# An antibody against a Bacillaceae 3D domain-containing protein

We start with an antibody Fv whose heavy-chain CDR-H3 sits against a 3D domain-containing protein from Bacillaceae, with CDR-H2 and the light-chain loops on either side.

Target: MAKAKEEEKAREIAKAKEEEKAREIAKAKEEERAKEVSKNNIESAKRELTVVATAYTADPSENGTYGGRVLTAMGHDLTANPNMRIIAVDPKVIPLGSKVWVEGYGEAIAGDTGSAIKGNRIDVLMGSKSKAMNWGRQTVKVKIL

Starting design: VH: EVKLLESGPGLVAPSESLSITCTISGFSITNRDFSWIRQPPGKGLEWLGVIDKFDDTYFNSLFKSRLSITRDNSKSQVFLEMDSLQTDDTAMYYCAKQIKSGGLGYWGQGTSVTVSS VL: EIVMTQSPKFMSTSIGDRVNITCKATQNIDNYVTWYQQKPGQSPQALIFLASRRYTGVPARFTGSGSGTDFTLTINNVKSEDLADYFCLQDYDMPSTFGSGTKLEIK

In silico complex, binder last:
Amino acid sequence: MAKAKEEEKAREIAKAKEEEKAREIAKAKEEERAKEVSKNNIESAKRELTVVATAYTADPSENGTYGGRVLTAMGHDLTANPNMRIIAVDPKVIPLGSKVWVEGYGEAIAGDTGSAIKGNRIDVLMGSKSKAMNWGRQTVKVKIL
Amino acid sequence: EVKLLESGPGLVAPSESLSITCTISGFSITNRDFSWIRQPPGKGLEWLGVIDKFDDTYFNSLFKSRLSITRDNSKSQVFLEMDSLQTDDTAMYYCAKQIKSGGLGYWGQGTSVTVSS
Amino acid sequence: EIVMTQSPKFMSTSIGDRVNITCKATQNIDNYVTWYQQKPGQSPQALIFLASRRYTGVPARFTGSGSGTDFTLTINNVKSEDLADYFCLQDYDMPSTFGSGTKLEIK
């Protein structure tokens, strides 16, 4: 009686461990597939630029506010989504709405503008001032996907 | 409370140089861009130039050879220098903080500069 | 450089009136327009950015409209405190340029 109960409990623990391992494998496989899709998009990019990239935040002291909210030029609500993958661009160089890949930042939408963001200059949105300061000022590649 | 305060010489002789200091309080000027604007008496506004957070500058071509804009983040100060002043350079001179997509969001009170012999 | 032609130069109005001030650009500037109010003896203060977005704290009687080359600042229900000069600014290209200004007087 006690020996059989211990064996059944051991089987239940082993089954739960196998299910957890399977979920971890499925998650890793999904992540690997997403990375491969991103790599293929980058390799087929329409155009490549070299830009000076700085960083900004959704802080009202950095941005104009409308109805108490910070909106991108395209209307994205950065007050609600301060970690959104958005860059500010010169629309004459990178059209608003473009999907891009930014070296050191990742895939993003060219959804914003800035009075100082002209020519081969971009501004990447960061979720905090410390992350924006750590980004600093870099010369990076941008691929328009 | 964000404040910008311009301090300049008031009176300048023709052909001399102008130096104006913009002192900023209420926020760090690190990672911020600043522009200089002037307003001749009874006239409109003229944009002179901008300095970005990394000390890169752009000047209005009408004034480019005469202008220098610099900053000292540790003192919270931005500086305008203009050479070879003439009587038509008489104006109120303003510094202003650029707001991303919002134009010139915060202005100083201005400092009056008169160029006369 | 982009020229901003602002009109009228002067306007005299009564409390409660509706006022339109226009800026016309020499080329397409999308919506890169900011409107400023400059009360007597004061520096300019921003009212409207990106042609139509009111800065937080600006009264709702101030509205901005337009895109491309033609832009309008509208002041509804004018109040005595609206006595000021008004300017547009484009920052589509450097150098940034201002309209020539509109002096609004209250009868």

Numbering runs sequentially along each chain. Binder residues carry a chain name; all others are the target's. CDR-H2 forms salt bridges with R121, D123 and R137, CDR-H3 touches N63 and T113, and the light chain meets Y66, K92 and K118.

All structures and binding outcomes here are predictions, with no measured affinities behind them. Each mutant is built on the best design so far, the incumbent.

## 1. Heavy-chain 97, light-chain 32

We change heavy-chain K to R at position 97 and light-chain Y to W at 32. Predicted binding trails the incumbent's. Heavy-chain R97 keeps the hydrogen bond to the S61 backbone, while light-chain W32 trades P91 for G114. Light-chain T56 loses backbone bonds, perhaps because the larger ring shifts the chain.

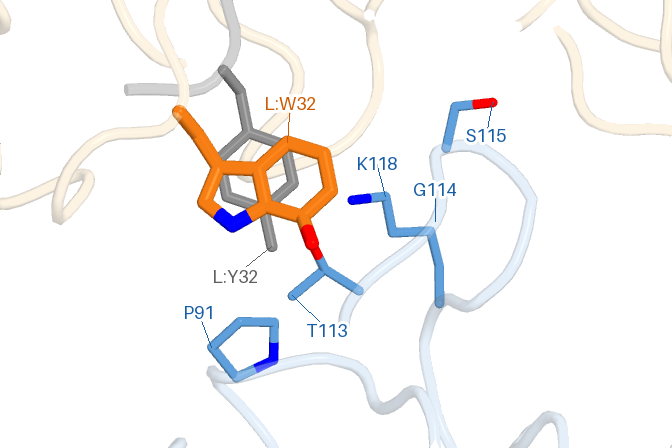
Light-chain Y to W at 32 near P91, T113 and G114, with old side chain gray, new orange and target residues blue. Throughout, dashed lines are the polar contacts of just the one model drawn; the text counts only contacts that most of the models share.

## 2. Heavy-chain 32 and 101

Following heavy-chain R to Q at position 32 and S to N at 101, the modelled complex is more stable. The first removes a positive charge near K129, though it loosens contact with S61 and E62. The longer amide at 101 keeps the T113 hydrogen bonds and also reaches D112. Either could help, and both carry forward.

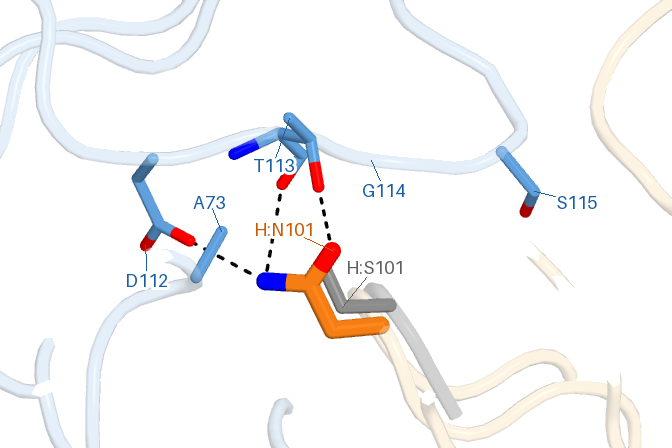
Heavy-chain S to N at 101 near D112 and T113.

## 3. Light-chain 91 and 92

Light-chain D to N at position 91 with Y to F at 92 reduces predicted binding. Contacts with K92, S115 and K118 persist, although heavy-chain Q98 loses its S115 bond. Removing an acid near target lysines may be the cost.

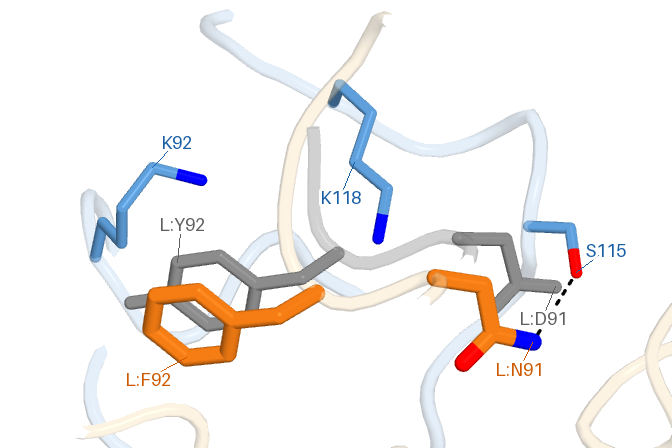
Light-chain D to N at 91 and Y to F at 92 near K92, S115 and K118.

## 4. Heavy-chain 99, light-chain 32

With heavy-chain I to L at position 99 and light-chain Y to L at 32, predicted binding surpasses the incumbent's. Heavy-chain L99 still packs against N63; light-chain L32 keeps T113 but releases P91. Hydrogen bonds shift elsewhere, and the contacts don't clearly explain the gain. We keep both.

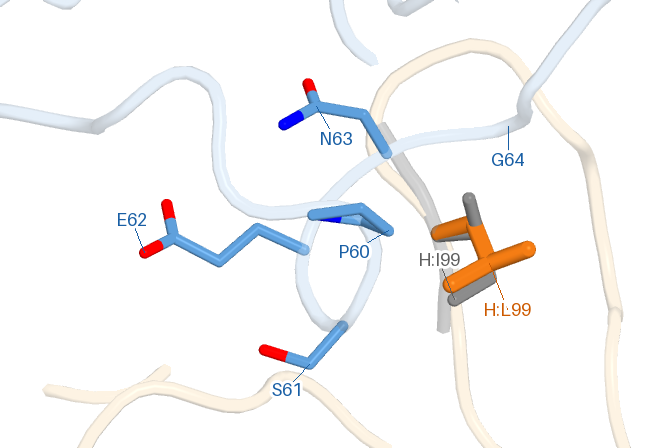
Heavy-chain I to L at 99 near N63 and G64.

## 5. Heavy-chain 54 and 98

After heavy-chain F to M at position 54 and Q to E at 98, the computed complex is about equally stable. Methionine covers T54 and R137 but misses G136, and glutamate preserves the hydrogen bond to S115. The incumbent stays.

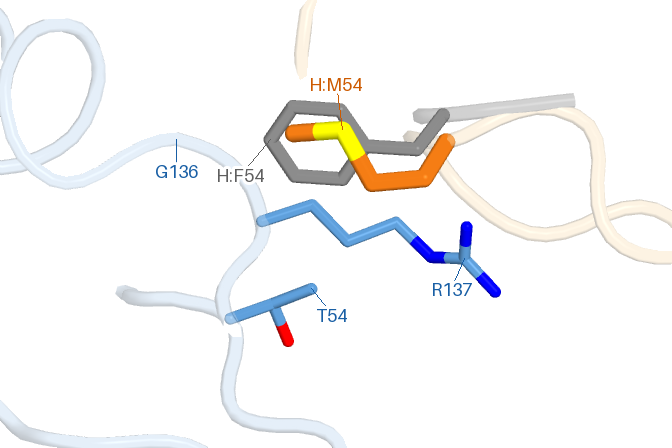
Heavy-chain F to M at 54 near T54, G136 and R137.

## 6. Heavy-chain 97, light-chain 49, 53 and 55

This mutant combines heavy-chain K to N at position 97 with light-chain F to I at 49, R to H at 53 and Y to W at 55. Predicted binding falls. The shorter side chains give up hydrogen bonds to the S61, T72 and A73 backbones, and packing on T65. Light-chain W55 reaches G64, apparently without compensating.

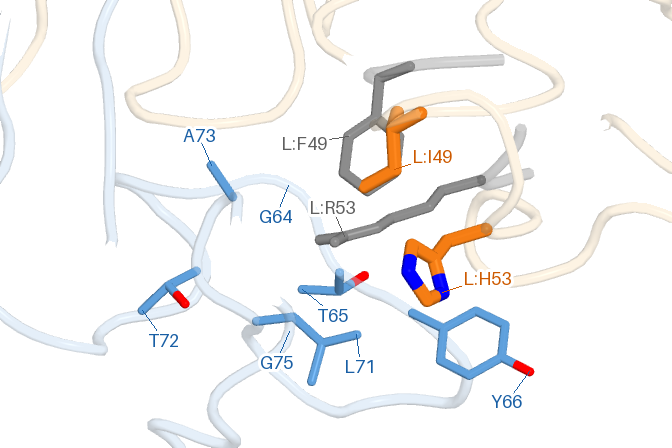
Light-chain R to H at 53 and F to I at 49 near G64, Y66 and T72.

## 7. Heavy-chain 102, light-chain 50

With heavy-chain G to R at position 102 and light-chain L to I at 50, predicted binding lags the incumbent's. Arginine gains bonds to the N63 and L71 backbones, and isoleucine keeps A73. But light-chain F49 loses G64 and T65, suggesting the new contacts displace useful ones.

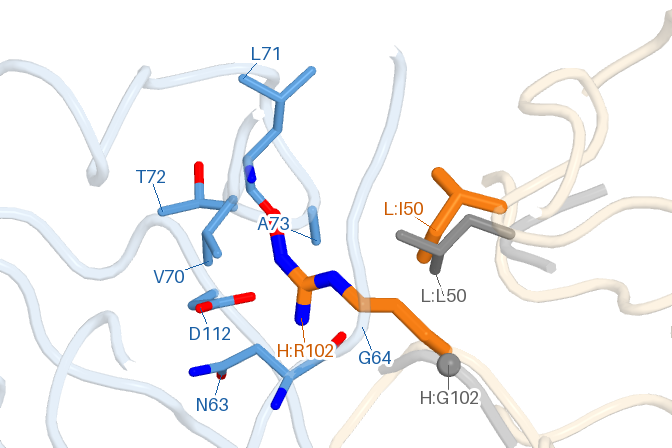
Heavy-chain G to R at 102 and light-chain L to I at 50 near N63, L71 and A73.

## 8. Heavy-chain 52, 99 and 101

Following heavy-chain D to S at position 52, L to W at 99 and N to K at 101, the modelled complex is far less stable. Tryptophan spreads across E62 to G64 and lysine pairs with D112, but the R121 salt bridge and the hydrogen bonds from position 101 to T113 vanish. Those losses, or crowding, may outweigh the additions.

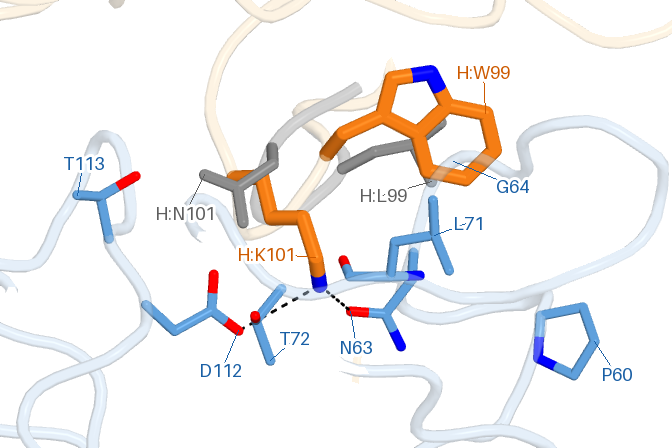
Heavy-chain N to K at 101 and L to W at 99 near N63, D112 and T113.

## 9. Heavy-chain 32 and 101, light-chain 53 and 56

Heavy-chain Q to R at position 32 and N to E at 101, with light-chain R to D at 53 and T to R at 56, sharply reduce predicted binding. No reliable pose emerges, so we cannot read new contacts. Plausibly, acids suit neither D112 nor the backbone carbonyls around T72, where hydrogen-bond donors sat.

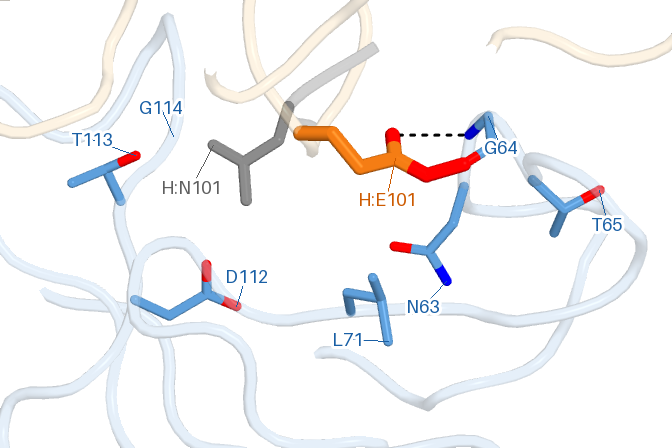
Heavy-chain N to E at 101 with D112 and T113.

## 10. Heavy-chain 33, light-chain 91

Given heavy-chain D to L at position 33 and light-chain D to W at 91, predicted binding falls short of the incumbent's. Heavy-chain 33 only grazes A116 either way. Tryptophan packs against G114 and S115 but drops the S115 hydrogen bond, and again the acid near K118 is gone.

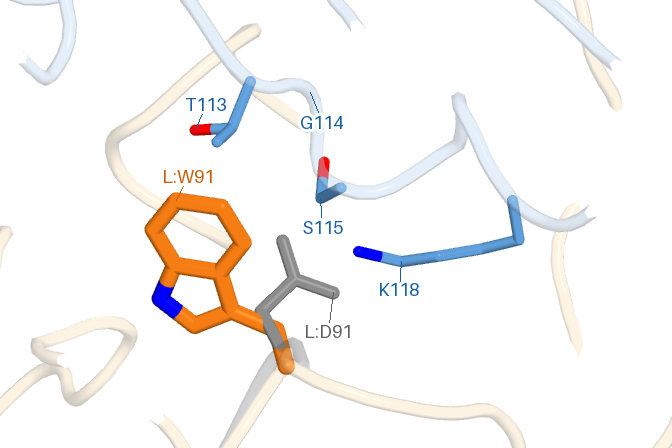
Light-chain D to W at 91 near G114, S115 and K118.

## 11. Heavy-chain 58, 100 and 104

After heavy-chain Y to L at position 58, K to R at 100 and L to P at 104, computed stability is about the same. Leucine exchanges an R121 hydrogen bond for packing on A116 and K118. Arginine moves the salt bridge from D123 to D112, and proline makes no lasting contact. The incumbent holds.

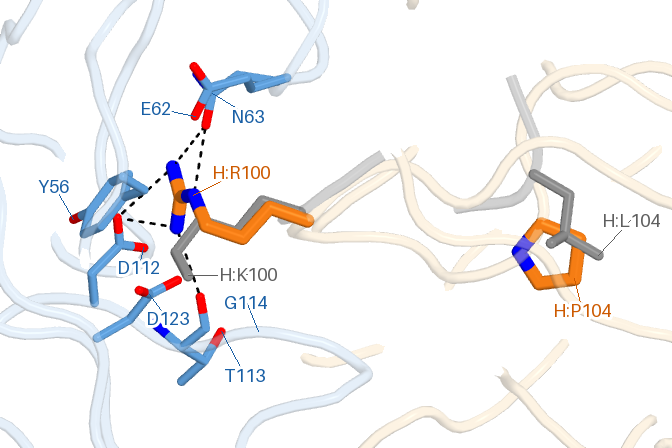
Heavy-chain K to R at 100 and L to P at 104, with D112 and D123.

## 12. Heavy-chain 58 and 100, light-chain 31

Heavy-chain Y to L at position 58 and K to R at 100, now with light-chain N to K at 31, improve predicted binding. The heavy-chain pair behaves much as before, while the lysine loses a faint A73 contact. Omitting the proline or adding the lysine could matter; contacts don't say which. All three carry forward.

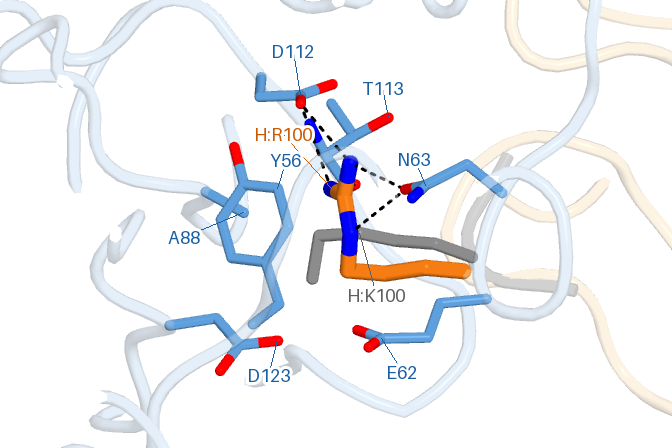
Heavy-chain K to R at 100 near Y56, N63 and D112.

## 13. Light-chain 49, 53 and 54

With light-chain F to L at position 49, R to L at 53 and R to K at 54, predicted binding trails the incumbent's. Light-chain 49 moves from G64 and T65 to Y66, and 54 remains peripheral. Leucine at 53 still packs but cannot donate side-chain hydrogen bonds to T72 and A73, a likely cost.

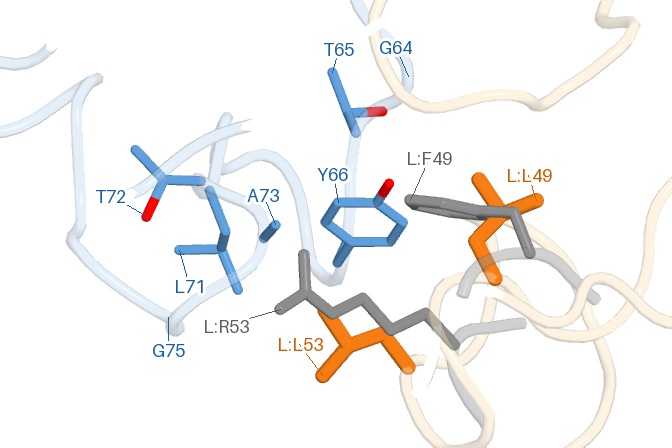
Light-chain R to L at 53 and F to L at 49 near Y66, T72 and A73.

## 14. Heavy-chain 98 and 102, light-chain 30 and 94

Following heavy-chain Q to E at position 98 and G to M at 102, plus light-chain D to L at 30 and M to I at 94, the modelled complex is more stable. Heavy-chain E98 and light-chain I94 preserve contacts with S115 and K118, respectively. Heavy-chain M102 now covers G64 and T65, and light-chain L30 reaches P91. This added nonpolar packing may explain the gain, and we keep all four.

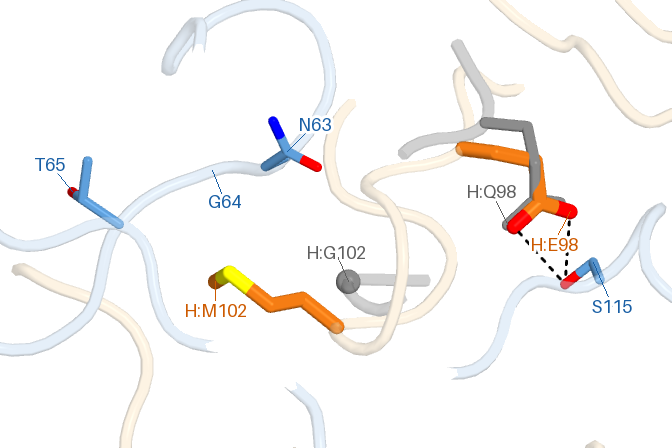
Heavy-chain Q to E at 98 and G to M at 102 near G64, T65 and S115.

## 15. Heavy-chain 58, 98 and 100, light-chain 93

Heavy-chain L to K at position 58, E to I at 98 and R to K at 100, with light-chain D to Y at 93, leave predicted binding essentially unchanged. Packing on A116, bonds to S115 and T113, and the K92 salt bridge go. Heavy-chain K100 still pairs with D123, and light-chain R53 regains backbone bonds, perhaps compensating. The incumbent stays.

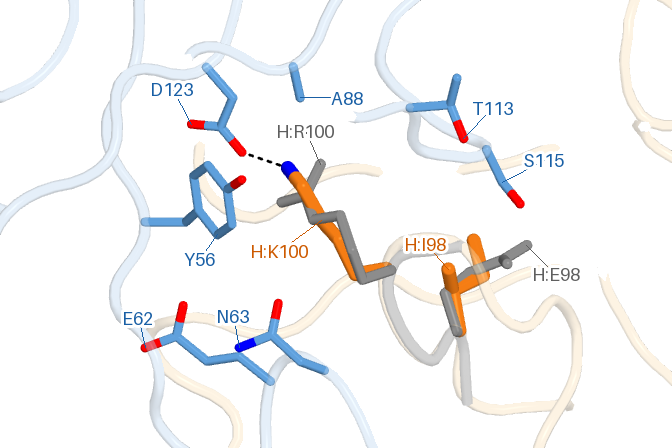
Heavy-chain R to K at 100 and E to I at 98 near S115 and D123.

## 16. Heavy-chain 97, light-chain 30

With heavy-chain K to N at position 97 and light-chain L to V at 30, predicted binding is below the incumbent's. Both side chains appear too short: asparagine loses the S61 backbone, and valine loses P91.

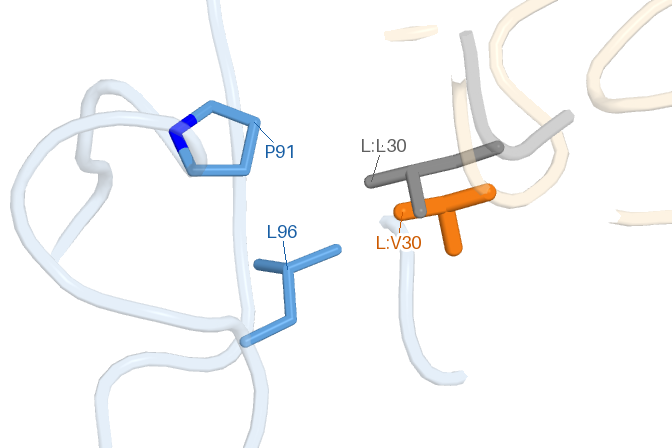
Light-chain L to V at 30 near P91 and L96.

## What this target wants

The best design is mutant 14, with a confidently modelled interface and far better predicted binding than the start.

Final design: VH: EVKLLESGPGLVAPSESLSITCTISGFSITNQDFSWIRQPPGKGLEWLGVIDKFDDTLFNSLFKSRLSITRDNSKSQVFLEMDSLQTDDTAMYYCAKELRNMGLGYWGQGTSVTVSS VL: EIVMTQSPKFMSTSIGDRVNITCKATQNILKLVTWYQQKPGQSPQALIFLASRRYTGVPARFTGSGSGTDFTLTINNVKSEDLADYFCLQDYDIPSTFGSGTKLEIK

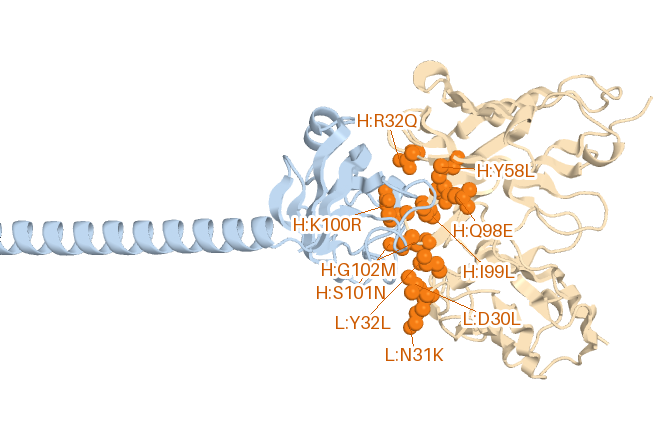
The final complex, target pale blue and binder pale orange, with side chains changed from the start as orange spheres.

Because substitutions came in groups, individual preferences remain inferences. In the heavy chain, the predictions favor acids at 52 and 56 facing R121 and R137, and positive charges at 53 and 100 facing D123. They favor lysine at 97 reaching S61, and neutral amides at 32 and at 101, the latter beside D112.

Moderately sized nonpolar side chains suit the surrounding surface: heavy-chain L58 on A116, L99 and M102 around G64, and light-chain L30 on P91 and L32 on T113. The predictions also favor keeping light-chain F49 and R53 beside Y66, and light-chain D91 beside K118.

They disfavor a charge at heavy-chain 101, shortening heavy-chain 97, and tryptophan at heavy-chain 99 or light-chain 32 and 91. Extra contacts appear to help only when the existing interface can accommodate them.